Biochemist: The site on this family 13 carbohydrate-binding module protein from Hydnum rufescens UP504 sets acidic loops beside strands of mixed polar and hydrophobic residues. How does a nanobody cover it, given the cost of stripping water from carboxylates?

The target: MAPTSVFKNLQSQTVADLDTVSKKFVNGYPLSGHPNQQWILEHDHDDYYFIKNAGFGEYLSIEGDLNKPHDGTRVIGSAQKQSWKVTTDSSPTHRRIFYRNTQFVVDLDRGLAAPGTPIQLWTSGGTPNQAWIFESASI

The starting nanobody: EVQLVESGGGLVQAGGSLGLSCSASGLDIYRYLMGWYRQAPGKQREFVARIAVLGDTKYADTVKGRFTISRDNAKNTVYLQMNSLKPEDTAVYYCSSVRGEGEEYWGQGTLVTVSS

Here is the predicted structure of the unmutated complex.
Amino acid sequence: MAPTSVFKNLQSQTVADLDTVSKKFVNGYPLSGHPNQQWILEHDHDDYYFIKNAGFGEYLSIEGDLNKPHDGTRVIGSAQKQSWKVTTDSSPTHRRIFYRNTQFVVDLDRGLAAPGTPIQLWTSGGTPNQAWIFESASI
Amino acid sequence: EVQLVESGGGLVQAGGSLGLSCSASGLDIYRYLMGWYRQAPGKQREFVARIAVLGDTKYADTVKGRFTISRDNAKNTVYLQMNSLKPEDTAVYYCSSVRGEGEEYWGQGTLVTVSS
């Protein structure tokens, strides 16, 4: 059984949440304990992973053209896998999640804590709203 | 200046065990995909083992079940434990570190000789 994690944003302390209403968009939301906030890393190769939502069984992906990411591209759940490069920075517990081999990272819009804050791709800037702490989703 | 320094090589009897170390300076290994490669005389360098930043490992089929890669981020050191050694494992073993497409470092190598 692959371990599950919540992804807690360093700046907001909210977690990555696959929205239960849209069943599509990934947003920042307060920790609820529900499976739509729980993610499974399936190793692809090297530091690359497919990232599966435990609640919906869908994979972290992007909206629109998969080959034309840009600042503001929404992060979504999709049946189609995408490979994400998971790195660490100066703190060994802080993760940055890059789309494929690009410089776009999973970014919480302006680091806001408000429920429903968009999670998007943004050019990596080393900022706290682009850093995530992976915490075990143990009971 | 980045340096990767392998140690622990030597002569060992077939069926024996040997542990290699790779000490890094000038970089923090916890940020890197770390690996071991080997090159026998007259042959091309081949992949042996890799360990990802998050700890996931991959092994060449020829060593799977016999070799174990591990890392100690606090000591800035990567290890290769080699068990059930065969004469075919005789090679110079190289440590590697990789981050992104253009950041790659190699050690000088350590010789492992497995006698029959």
């Amino acid at each position: 059984m692959a371990p599950t994690s919540v992804f807690k944003n360093l700046q907001s302390q909210t977690v990555a949440d696959l929205d239960t209403v849209s069943k599509k968009f990934v947003n920042g939301y307060p920790l609820s304990g529900h499976p739509n906030q729980q993610w499974i890393l399936e190793h692809d190769h090297d530091d690359y992973y497919f990232i599966k939502n435990a609640g919906f069984g869908e994979y972290l992906s992007i909206e629109g053209d998969l080959n034309k990411p840009h600042d503001g591209t929404r992060v979504i759940g999709s049946a189609q896998k995408q490979s994400w490069k998971v790195t660490t920075d100066s703190s060994p517990t802080h993760r940055r999640i890059f789309y494929r081999n690009t410089q776009f990272v999973v970014d919480l819009d302006r680091g806001l804590a408000a429920p429903g804050t968009p999670i998007q791709l943004w050019t990596s800037g080393g900022t706290p709203n682009q850093a995530w702490i992976f915490e075990s989703a143990s009971i | 200046e980045v340096q990767l320094v392998e140690s622990g090589g030597g002569l060992v009897q077939a069926g024996g065990s040997l542990g290699l170390s790779c000490s890094a300076s000038g970089l923090d290994i916890y940020r890197y995909l770390m690996g071991w490669y080997r090159q026998a005389p007259g042959k091309q360098r081949e992949f042996v083992a890799r360990i990802a930043v998050l700890g996931d490992t991959k092994y060449a089929d020829t060593v799977k079940g016999r070799f174990t890669i591990s890392r100690d981020n606090a000591k800035n050191t990567v290890y290769l434990q080699m068990n059930s050694l065969k004469p075919e494992d005789t090679a110079v073993y190289y440590c590697s570190s990789v981050r992104g497409e253009g950041e790659e470092y190699w050690g000088q190598g350590t010789l492992v000789t497995v006698s029959s």

Structural biologist: All the structures here are computed, as is every gain or loss of binding; nothing is measured. Numbering runs sequentially along each chain, with no antibody scheme. Initially, the binder's CDR2 lies against target H43, D46, D47 and Y49, while CDR1 reaches the stretch from T88 to P92. Each design is compared with the parent, the best so far.

Biochemist: Does A52N in the binder strengthen or weaken the complex?

Structural biologist: It is predicted to weaken it. A52, in CDR2, rests against target D47, and with asparagine no reliable binding mode emerges. The larger amide may not fit where a methyl does. The parent stays.

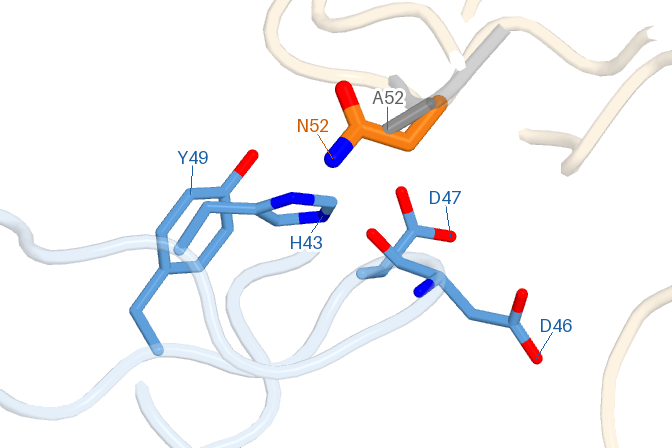
A52N overlaid on the parent's pose near target D46 and D47, with the old side chain gray, the new one orange and target residues blue. Each close-up shows one of several predicted models, with close polar atoms joined by dashes; the discussion ignores those that don't recur across predictions.

Biochemist: L33Y with R50F: good idea or bad idea for binding?

Structural biologist: Bad idea; predicted binding drops. L33 in CDR1 touches target D46, and R50 in CDR2 forms a salt bridge to it. The double mutant has no dependable pose. Two rings might crowd that carboxylate while removing its partner, but their effects can't be separated.

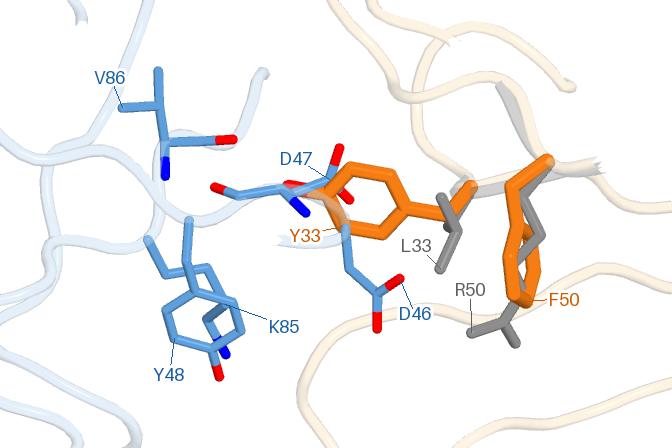
L33Y and R50F overlaid on the parent's pose near target D46 and D47.

Biochemist: Do V53I and G100R leave affinity intact?

Structural biologist: No, predicted affinity actually increases, and both carry forward. I53 keeps valine's backbone hydrogen bond and contact with target D47, though contact with T88 drops out here. In CDR3, G100 only grazed target K85, and R100 finds no lasting partner, but the neighbouring R99 gains a hydrogen bond to K85's backbone. That bond may help, though neither mutation can be credited alone.

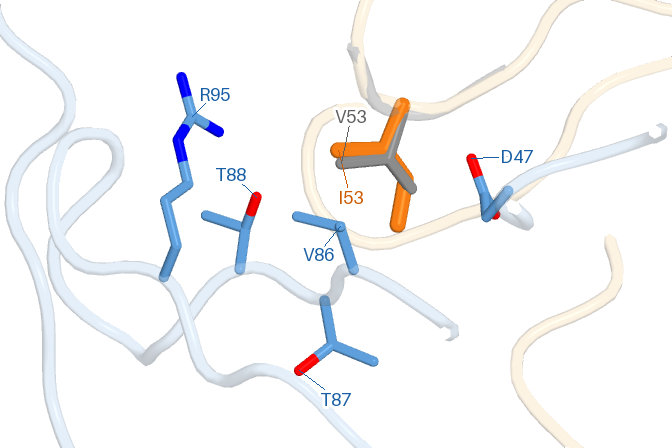
V53I beside target D47, T88 and R95.

Biochemist: Verdict on I53K with T57L?

Structural biologist: Strongly detrimental in the prediction, with no credible pose. I53 lay against target D47, whereas T57, also in CDR2, only brushed H43. Lysine might seem to suit an aspartate, but a branched hydrocarbon may fit this spot better. Leucine could also be responsible.

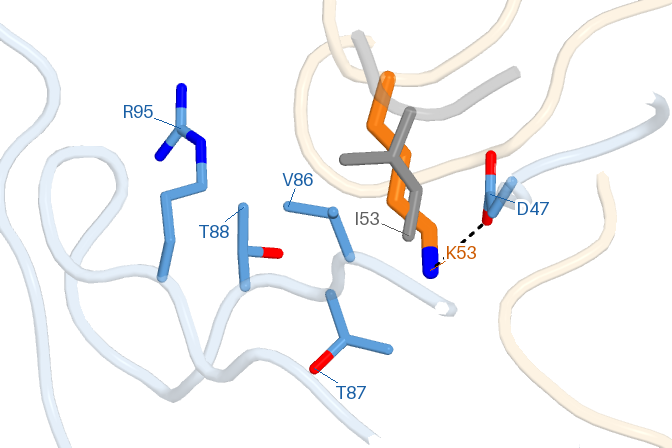
I53K near target D47, T88 and R95.

Biochemist: So if I introduce Y30F and L54Y, does binding go down?

Structural biologist: Yes, predicted binding drops sharply, and the pose becomes uncertain. Y30 in CDR1 lies against target T88 and P92 and hydrogen-bonds to the S90 backbone. L54 in CDR2 nestles among target Y49, V86 and R95. Phenylalanine lacks the hydroxyl, and tyrosine may overfill leucine's space; either could matter.

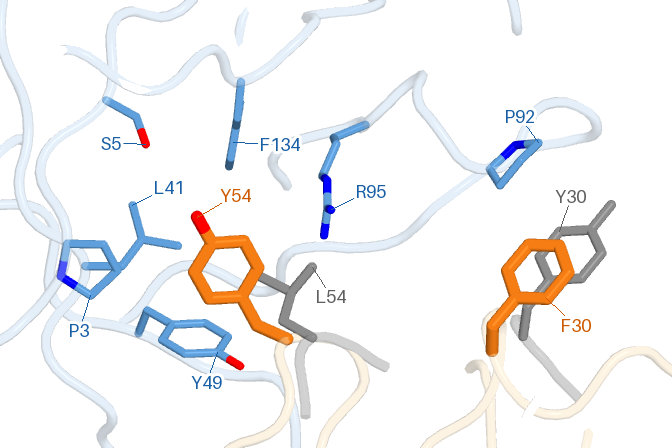
Y30F and L54Y with target Y49, P92, R95 and F134.

Biochemist: Do Y30G and I53V strengthen or weaken the complex?

Structural biologist: They weaken it greatly in the model, leaving no trustworthy pose. Glycine removes the ring that met target T88 and P92, and valine shortens the side chain beside D47. Since the starting design accommodates valine, I suspect the missing tyrosine, without proof.

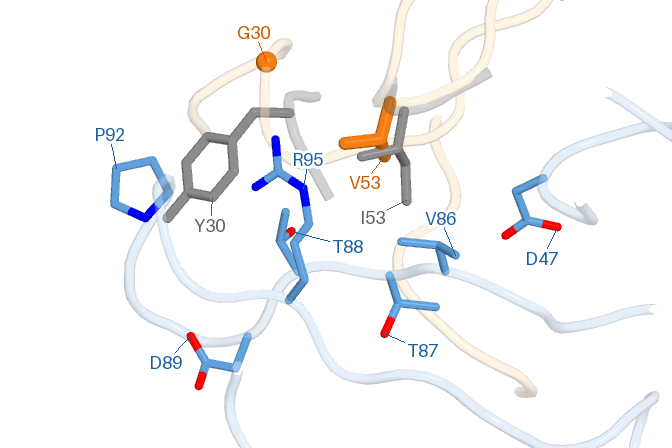
Y30G and I53V near target D47, T88 and P92.

Biochemist: R50N alone: good idea or bad idea?

Structural biologist: Good idea; predicted affinity rises, and this becomes the parent. Arginine's salt bridge and packing against target D46 give way to a hydrogen bond from asparagine. A short amide may satisfy the carboxylate at less cost in desolvation and lost flexibility.

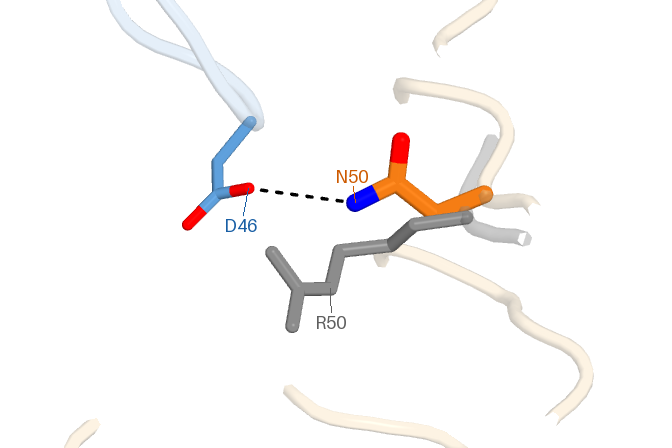
R50N beside target D46.

Biochemist: Do R31G and R100K leave affinity intact?

Structural biologist: No, computed affinity increases, so both are kept. In this parent, R31 in CDR1 only skims target T88, D89 and S90, and glycine just grazes T88. K100, like the arginine it replaces, hardly meets target K85. These contacts don't explain the gain.

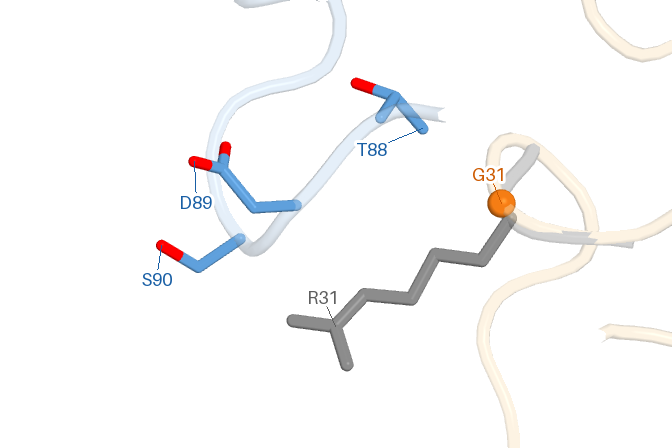
R31G near target T88, D89 and S90.

Biochemist: Verdict on L33Y with I53V?

Structural biologist: Highly detrimental, by prediction. L33 contacts target D46, and I53 now touches both D47 and T88; the mutant has no convincing pose. Tyrosine has appeared at 33 in an earlier loss, so its bulk is a suspect, though valine may contribute.

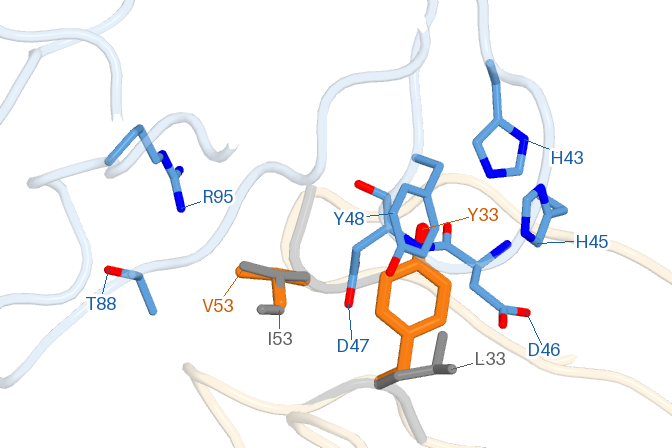
L33Y and I53V overlaid on the parent's pose near target D46, D47 and T88.

Biochemist: So if I introduce Y30G and I53V into this newer parent, does binding go down?

Structural biologist: Yes, it is expected to fall steeply, although this time a pose survives. G30 scarcely reaches target T88, losing tyrosine's contact with P92 and its hydrogen bonds to the D89 and S90 backbone. V53 holds on to D47 but loses T88. The binder's K58 also loses its hydrogen bond to the target's D44 backbone, so the damage seems to spread beyond the mutations.

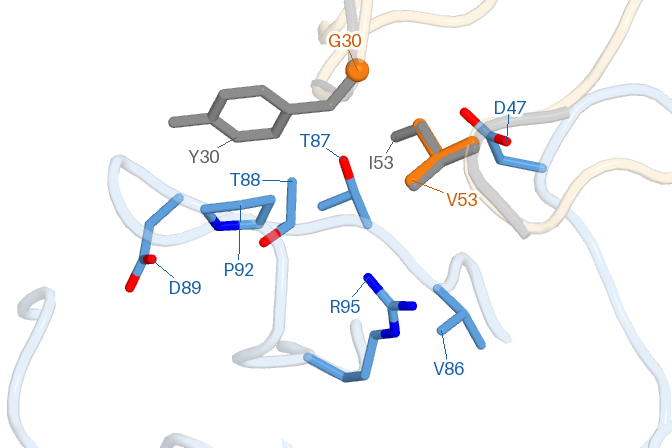
Y30G and I53V with target D47, T88, D89 and P92.

Biochemist: Does N50L strengthen or weaken the complex?

Structural biologist: It weakens the predicted complex severely, and no clear pose remains. Leucine is close to asparagine in size but cannot hydrogen-bond to target D46, which probably leaves the carboxylate covered without a partner.

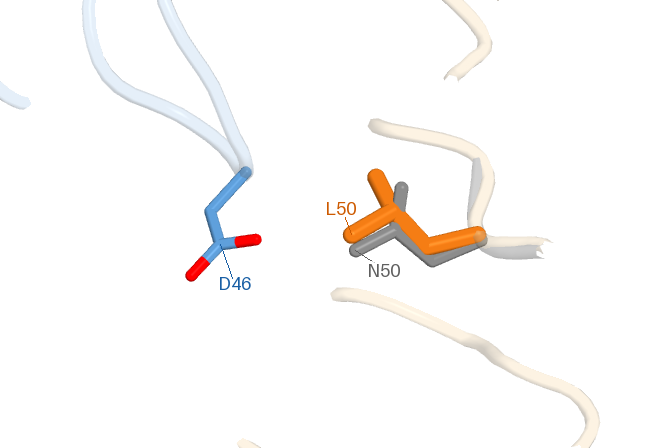
N50L overlaid on the parent's pose beside target D46.

Biochemist: L33Y with T57R: good idea or bad idea?

Structural biologist: Bad idea; modelled binding plunges, and the pose is unresolved. The parent has L33 against target D46 and T57 at the fringe of H43. Every design with Y33 has lost ground, consistent with crowding, but each carries a second mutation.

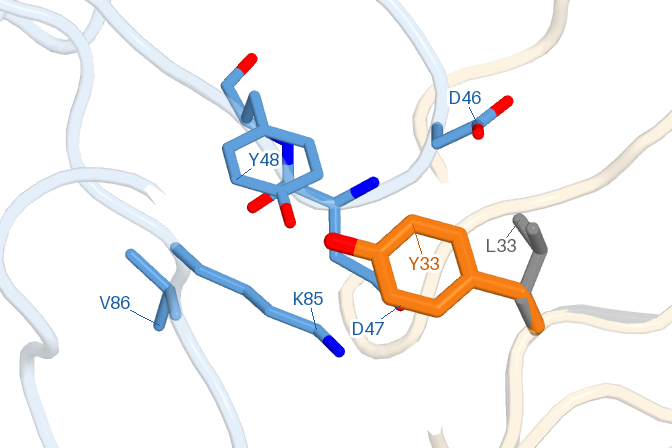
L33Y overlaid on the parent's pose near target D46 and D47.

Biochemist: Do Y30G and A52P leave affinity intact?

Structural biologist: No, predicted affinity drops heavily, with no settled pose. Glycine gives up tyrosine's hold on the target's T88 to P92 stretch, while proline could distort CDR2 where alanine meets target D47. Either might suffice.

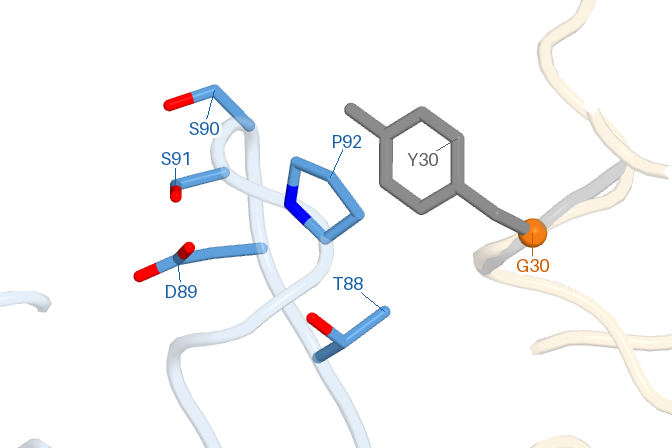
Y30G overlaid on the parent's pose near target T88, D89, S90 and P92.

Biochemist: Verdict on L33R?

Structural biologist: Very detrimental, as computed. Arginine keeps leucine's contact with target D46 and adds salt bridges to D46 and D47, yet the binder's K58 loses its bond to the target's D44 backbone. The new ion pairs may not repay the cost of burying charge and accommodating a longer side chain.

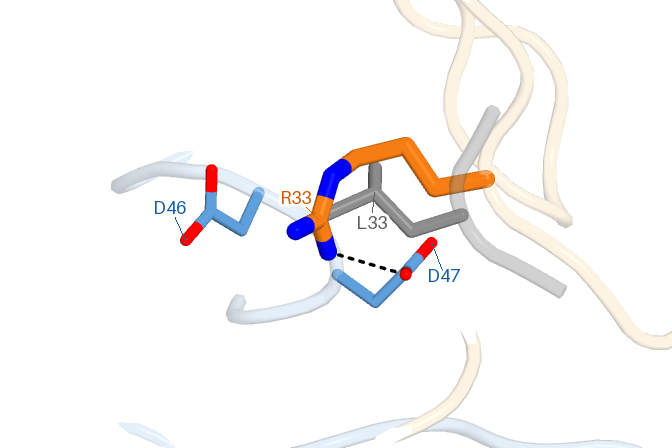
L33R beside target D46 and D47.

Biochemist: So if I introduce N50V, does binding go down?

Structural biologist: Yes, the prediction is a large drop, without a reliable pose. Valine cannot replace asparagine's hydrogen bond to target D46. Since arginine was tolerated and leucine was not, polarity appears to matter more here than size.

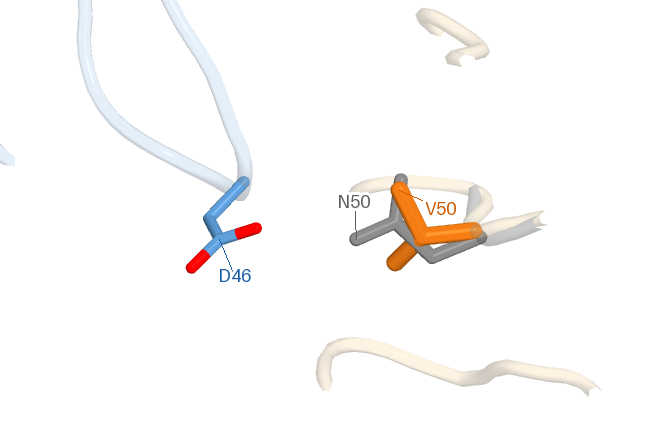
N50V overlaid on the parent's pose beside target D46.

Biochemist: Which design comes out best overall?

Structural biologist: The one carrying R31G, R50N, V53I and G100K relative to the start. It is predicted to bind far better than the starting nanobody, though confidence in its interface is only moderate.

Its sequence: EVQLVESGGGLVQAGGSLGLSCSASGLDIYGYLMGWYRQAPGKQREFVANIAILGDTKYADTVKGRFTISRDNAKNTVYLQMNSLKPEDTAVYYCSSVRKEGEEYWGQGTLVTVSS

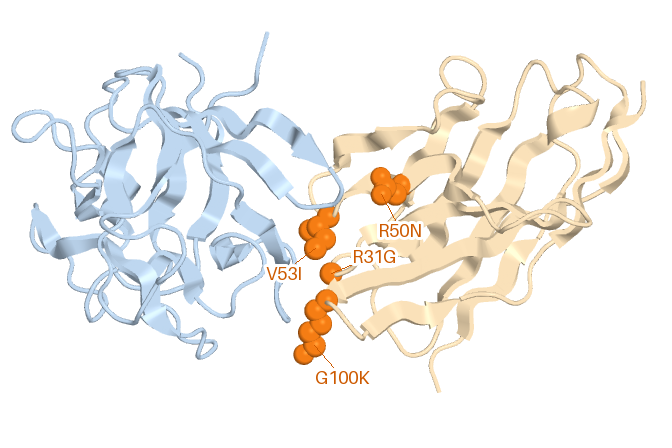
The whole final complex, with the target pale blue, the binder pale orange and side chains that differ from the start as orange spheres.

Biochemist: What does this target want from a binder?

Structural biologist: The predictions favor compact side chains around its aspartates: asparagine at binder position 50 to hydrogen-bond with target D46, leucine at 33 alongside, and alanine at 52 and isoleucine at 53 against target D47. They also favor keeping the binder's Y30 along the target's T88 to P92 stretch and L54 among target Y49, V86, R95 and F134, though mutations at 30, 53 and 54 come only in pairs.

The binder's D56 hydrogen-bonds to target Y49, and its K58 and R99 to the backbone of target D44 and K85, respectively; none of these is mutated. Binder positions 31 and 100 contribute little direct contact.

The predictions argue against hydrophobic residues at 50, asparagine at 52, arginine at 33 and, less certainly, tyrosine at 33 or glycine at 30. On this acidic site, they favor a well-fitted hydrogen bond over extra salt bridges.